Target, an endonuclease from Gammaproteobacteria: MRLLGLLLLVSTVGAVQAESHVIERQYDGFNLWIDCDLRGHVMYKYTLEKDLYDLDRINKFTLAQDVPAECQQLSTDTYKVNDVSTYDRGHGVPFNHMEHTVKAARQTNYMVNVWPQHRDLNRGAMLRTERIADCYRDLGSVTVYGGIIKGATPTNTDYLESHGIVTPGYFWKVLIRKKNAIAWILPNGPGISKSKLDDYIVSVKNLESIIGYVFPAPEEVKAVKPSRSWIIPELCGWE

Starting binder, a 79-residue minibinder: MRDRLRVLLVELDVSTLDADALKALIDEAKKSLNKPKSSLIRNKDDGSVSHVSAIAQRNRDGKLVVDIMLGRGFARITL

Modelled complex:
């Protein structure tokens, strides 16, 4: 039994995952790390500066011309099952963080920047993380990292045939501002509301061990699990 | 960095972890669905100590599952 368990771990590492293809794409204001086996980003990074821009929403989602067909989704359609959209086309890098050019805004609508994200999460806790970053950008640079965690089993395979992707089990995000940082691991499911955002805080160090990436923040800050998310400043409005 | 991301999908063999510590972590995760719990757990085979995370949730069938995360490894336990 134990030798079989060890062989299973070795076989999963040695068979496919050691040869998985992650490509990097640099867009206007953000970077994506795209896993060609998953057909979507596993990490993104961008830095927000003071907000001087405002663009009308662009609602067209597209395939990226600079990404091989095998590394991206098969469709740009909304995520439906029998005309029901439980999952939004959830952005990694948000549209409203890339409004400095029309090009940057359009690039956020590339399907490699999009995953099936439960509407409760996308419109709840995830949205609050985006508002925190958006508000703090006017007080100094905010560097944002984020991505997915597929999990041992994906949330579902509802879009495997239509889009070529699985539904990720979790999303993660790190905000870095000056010498401070905060991280969340957000389940991709119902009930992940704005008011519960603090439930999903993890230490940056714990997240680093899970995803295998080292974030540029002081070690003493990364070791601490904050008790609450950064307070949204009065200037940003509430809710 | 790219090489670290390439191994995020490794299946975790939880049998190498201190069984009592892992059980305690799972029990804590079950108390608060969707809320990540973590603790330092010893690997029985090499003595190393690592941060292990657990998140409990209900699957589509309504069964309670716990995802165990360690490094690039993941395991799901159905309860």

The site centered on target Y170, a strand residue that met binder I55, Q57, D67 and M69. Binder loop residues N34, K35 and P36 lay against target P187, I192, D199, Y200 and V202, while the binder's strands reached target I149, G151 and T153 and the helical residues N206 and I210. Binder L5 rested on target W33 and M43, and binder R60 formed a salt bridge with target D158. All structures and binding outcomes here were computed, not measured.

The first design changed P to M at position 36 of the binder, where the loop proline had packed against target Y200 and V202. With methionine introduced, predicted affinity fell sharply. No reliable bound pose emerged, and the starting binder remained the parent sequence, the best so far and the base for further edits. Proline restrains the backbone and offers a compact nonpolar ring, and flexible methionine probably replaced neither feature.

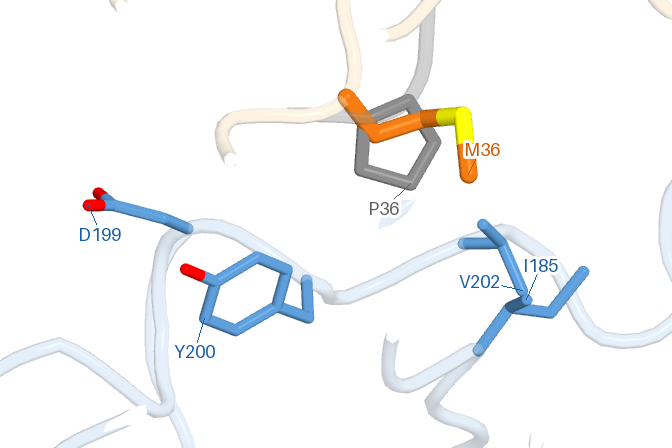
P to M at position 36, with the old side chain gray, the new one orange and target I185, D199, Y200 and V202 blue. The close-ups each come from a single predicted structure, whose polar contacts are dashed; the text follows the consensus of the predictions, so the two can differ.

The next design put L in place of P at position 36, again removing the ring that lay on target Y200 and V202. Modelled affinity stood far below that of the parent sequence. The binder could not be placed with confidence, which suggested that hydrophobicity alone was no substitute for proline's shape and rigidity.

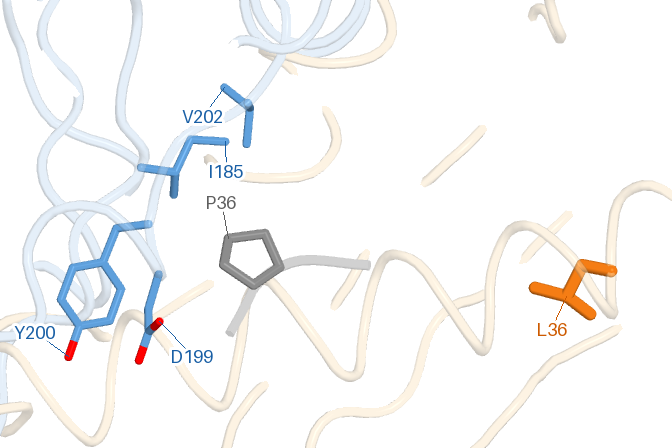
P to L at position 36, laid onto the parent's pose, with target I185, D199, Y200 and V202.

Another design changed P to K at position 36, trading the same contact with target Y200 and V202 for a long, charged side chain. When lysine was introduced into the parent sequence, predicted binding declined steeply. There was no trustworthy pose, and any attraction to nearby target D199 apparently failed to make up for the proline.

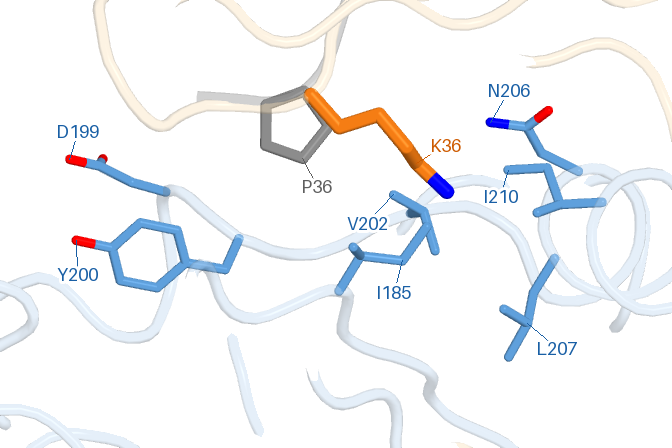
P to K at position 36, laid onto the parent's pose, with target I185, D199, Y200, V202, N206, L207 and I210.

In the binder's second strand, I to M at position 55 replaced a residue that had pressed against target Y170. The computed outcome, relative to the parent sequence, was a large loss. No dependable complex was obtained. Isoleucine's beta-branched side chain suits strands, and it may have given the tyrosine a firmer surface than methionine could.

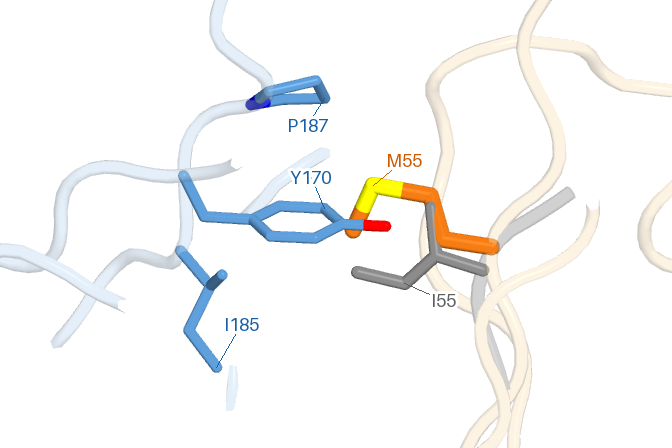
I to M at position 55, with target Y170, I185 and P187.

In the third strand, D to G at position 67 removed a side chain that had both hydrogen-bonded to target Y170 and packed against it. This variant was predicted to engage the target far less strongly than the parent sequence did. Its placement was uncertain. Glycine has no side chain to accept that bond, and it may also have loosened the strand.

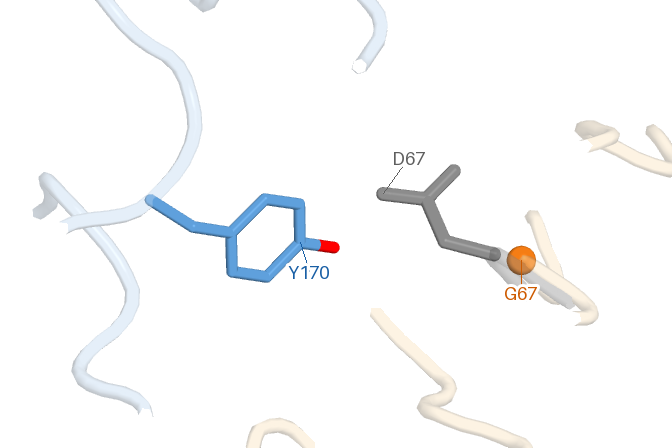
D to G at position 67, with target Y170.

The edit A to L at position 75 enlarged a fourth-strand residue that had made no consistent contact with the target. With leucine introduced, predicted affinity rose greatly, and this design became the parent sequence. L75 made no consistent contact either, so the contacts did not explain the gain. Leucine may have improved packing within the binder and steadied the strand carrying F74 and R76.

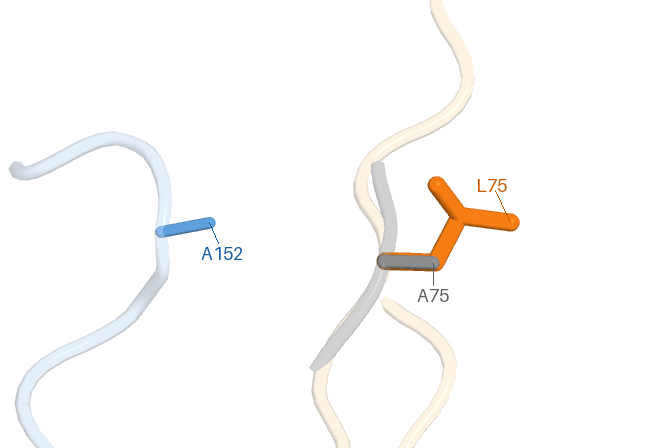
A to L at position 75, with target A152.

Next to it, F to S at position 74 removed an aromatic ring that, in the new parent, lay against target G151 and A152. Modelled affinity stood above that of the parent sequence, and the edit was carried forward with L75. S74 hydrogen-bonded to the backbone of target A152. Elsewhere, binder H51 gained packing against target N206, and binder M69 against target I149. A small hydroxyl group probably suited this loop's exposed backbone better than a bulky ring, and may have let the sheet settle closer.

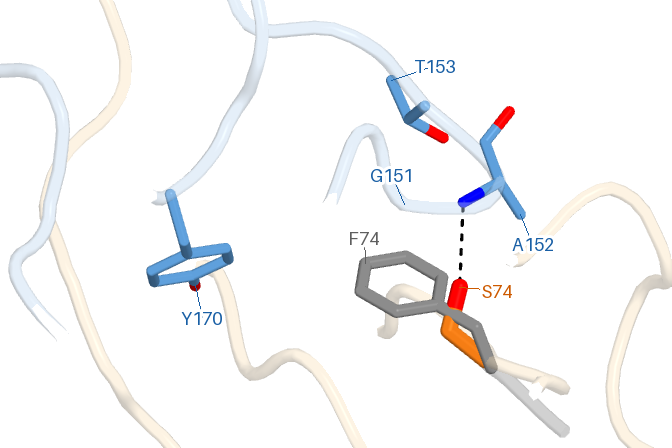
F to S at position 74, with target G151, A152, T153 and Y170.

Near the binder's N terminus, R to L at position 2 replaced a loop residue that had only grazed target S20 and V22. When this edit entered the parent sequence, computed binding declined sharply. L2 found no lasting contact, and the binder shifted. Its K35 gained a salt bridge with target D199, but its V7 lost packing against target L38 and V42. That rearrangement may have mattered more than the arginine's faint contacts.

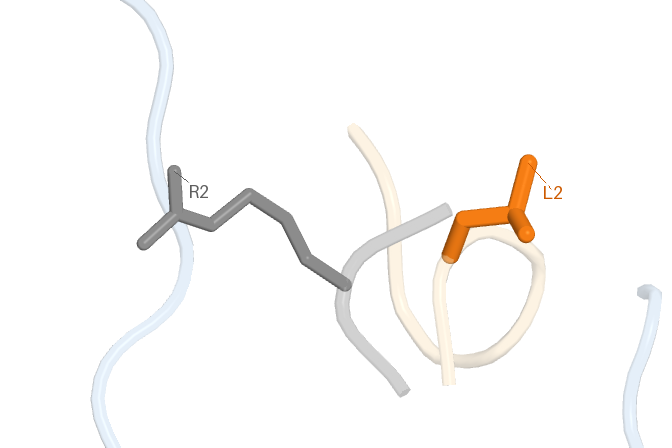
R to L at position 2, with the parent laid onto the new pose and no target residue close enough to draw.

The edit D to K at position 67 reversed the charge of the residue that hydrogen-bonded to and rested on target Y170. Against the parent sequence, the predicted result was a heavy loss. No reliable pose was found. Neither lysine nor glycine offers a side-chain acceptor for the tyrosine hydroxyl, so both results pointed to a need for the aspartate's hydrogen bond.

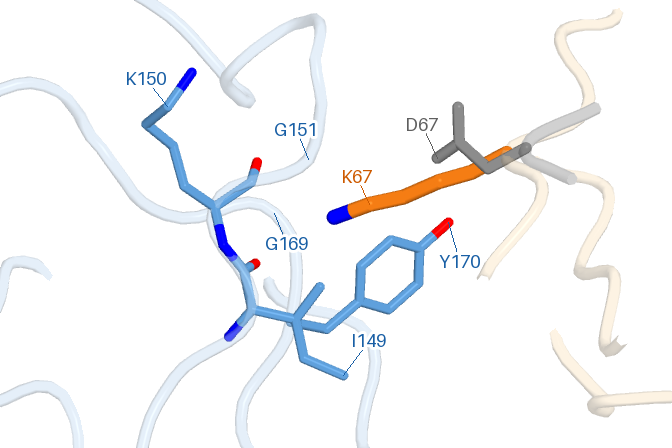
D to K at position 67, laid onto the parent's pose, with target I149, K150, G151, G169 and Y170.

The next design changed S to L at position 53, in the second strand. This serine had hydrogen-bonded to target N206 in the starting binder, but in the parent it only brushed N206 and I210. The variant was predicted to engage the target more strongly than the parent sequence did, and L53 was kept alongside S74 and L75. Leucine packed against target I210, although binder V7 lost its contact with target L38. A nonpolar partner for that helical isoleucine was probably worth more than a marginal polar contact.

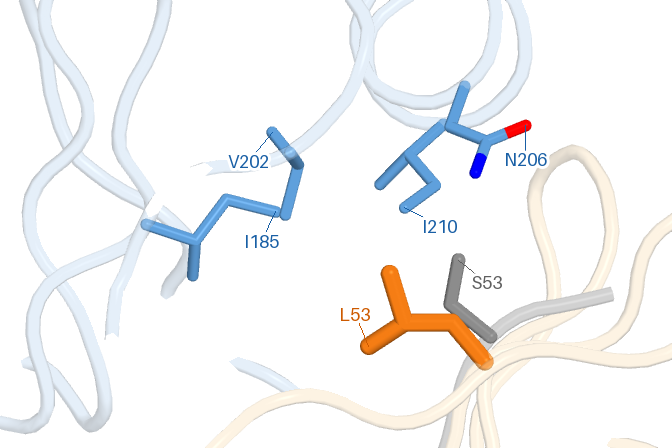
S to L at position 53, with target I185, V202, N206 and I210.

In this updated parent, P to R at position 36 replaced the proline that still sat on target Y200 and V202. With arginine introduced, modelled affinity dropped steeply. The binder had no well-defined placement. As with methionine, leucine and lysine, the likely cause was the loss of a compact ring that both shaped the loop and fitted the target surface.

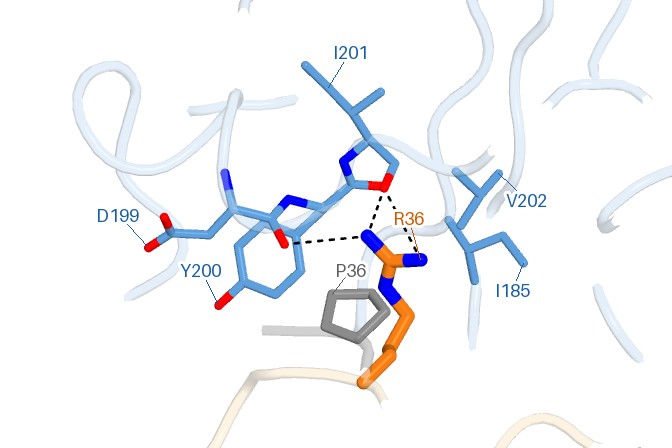
P to R at position 36, with target I185, D199, Y200, I201 and V202.

The edit D to N at position 3 neutralized a loop residue that had no stable contact with the target. Predicted affinity stood about level with that of the parent sequence, which was retained. N3 likewise had no regular partner, though the pose moved and binder R60 came to lie against target N156. The negative charge at this position appeared dispensable.

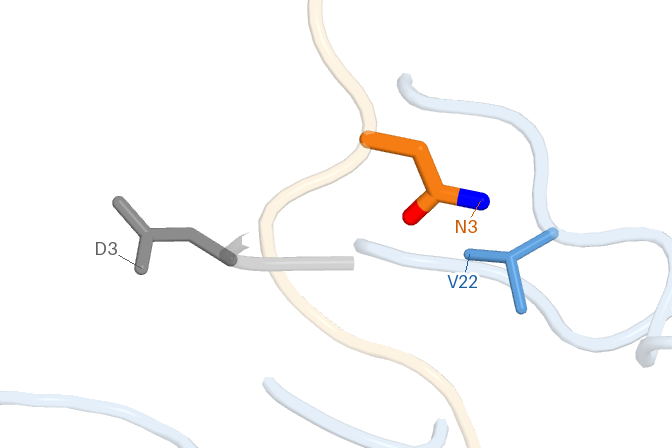
D to N at position 3, with the parent laid onto the new pose and target V22 drawn.

Another design changed L to Y at position 9, where the loop leucine made only glancing contact with target G151 and A152 in the parent. When tyrosine was introduced, computed binding held roughly steady, and the edit was not kept. Y9 merely skimmed target K150 and G151, so the larger ring presumably added little useful packing.

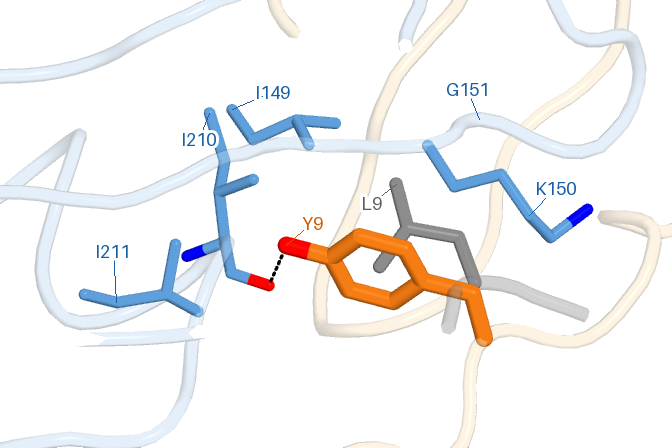
L to Y at position 9, with target I149, K150, G151, I210 and I211.

In the second strand, H to N at position 51 replaced a histidine that by then touched target N206 only lightly. The predicted outcome was a wash, and the parent sequence stayed in place. N51 met N206 just as lightly, while binder V7 picked up a contact with target I148. Either polar side chain seemed adequate at this weakly engaged position.

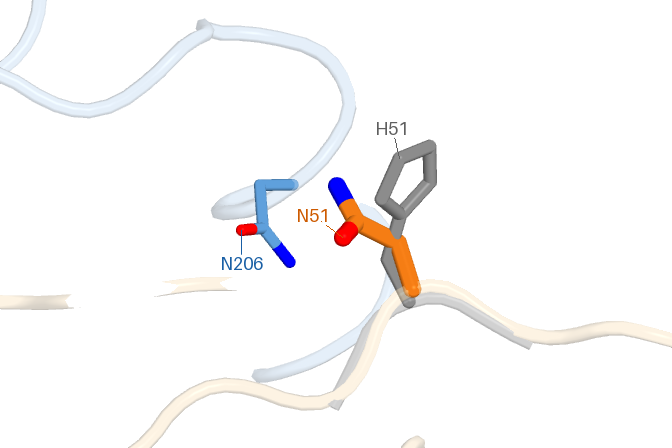
H to N at position 51, with target N206.

The edit D to L at position 3 put a hydrophobic side chain where the loop aspartate had lacked any persistent target contact. This variant was predicted to engage the target much more weakly than the parent sequence did. L3 also lacked a steady contact, the binder moved, and its L5 lost packing against target V42. Since asparagine had been tolerated despite a shift of its own, a small polar residue here may have supported a loop shape that leucine disturbed.

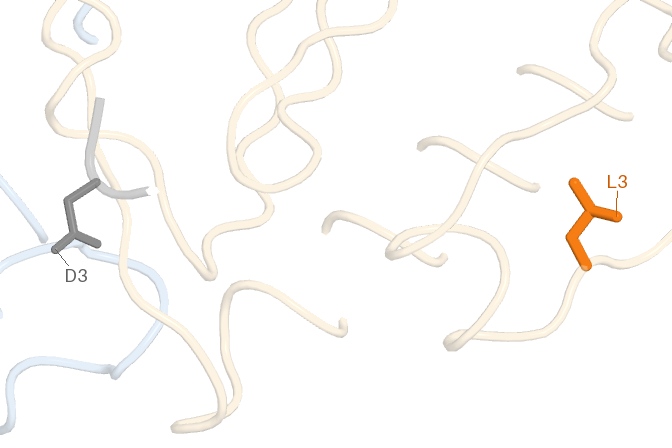
D to L at position 3, with the parent laid onto the new pose and no target residue near enough to show.

The best design overall combined S to L at position 53, F to S at position 74 and A to L at position 75. It had a confidently modelled interface and was predicted to bind far better than the starting binder.

Its sequence: MRDRLRVLLVELDVSTLDADALKALIDEAKKSLNKPKSSLIRNKDDGSVSHVLAIAQRNRDGKLVVDIMLGRGSLRITL

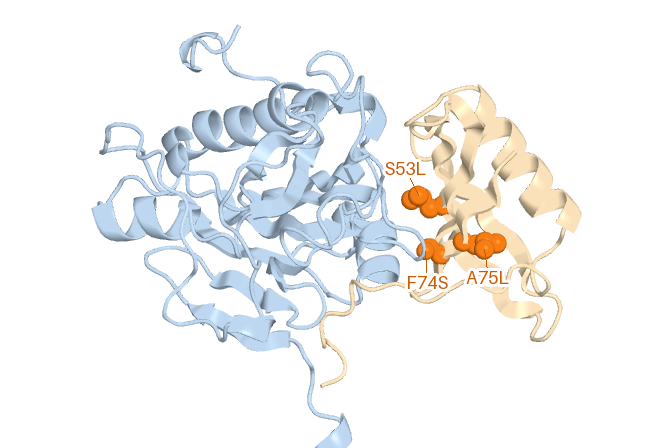
The whole final complex, with the target pale blue, the binder pale orange and the changed side chains L53, S74 and L75 as orange spheres.

The predictions favored a binder that met target Y170 with a branched nonpolar I55 and a hydrogen-bonding D67, and set the compact, rigid P36 against target Y200 and V202. They also favored leucine at binder position 53 for target I210, a small hydrogen-bonding serine at 74 for the backbone of target A152, and leucine at 75, whose benefit was probably indirect. Other contacts were present but never tested by an edit: nonpolar binder L5 on target W33, V42 and M43; binder M69 on target I149, Y170 and I210; binder Q57 hydrogen-bonded to target Y170; binder R60 paired with target D158; and packing by binder N34, K35 and R76.

Tyrosine at binder position 9 and asparagine at 3 or 51 made little predicted difference. The predictions argued against longer, flexible replacements for P36, methionine at 55, removing or reversing the charged side chain at 67, and leucine at the polar loop positions 2 and 3, even though those two residues had little or no contact with the target.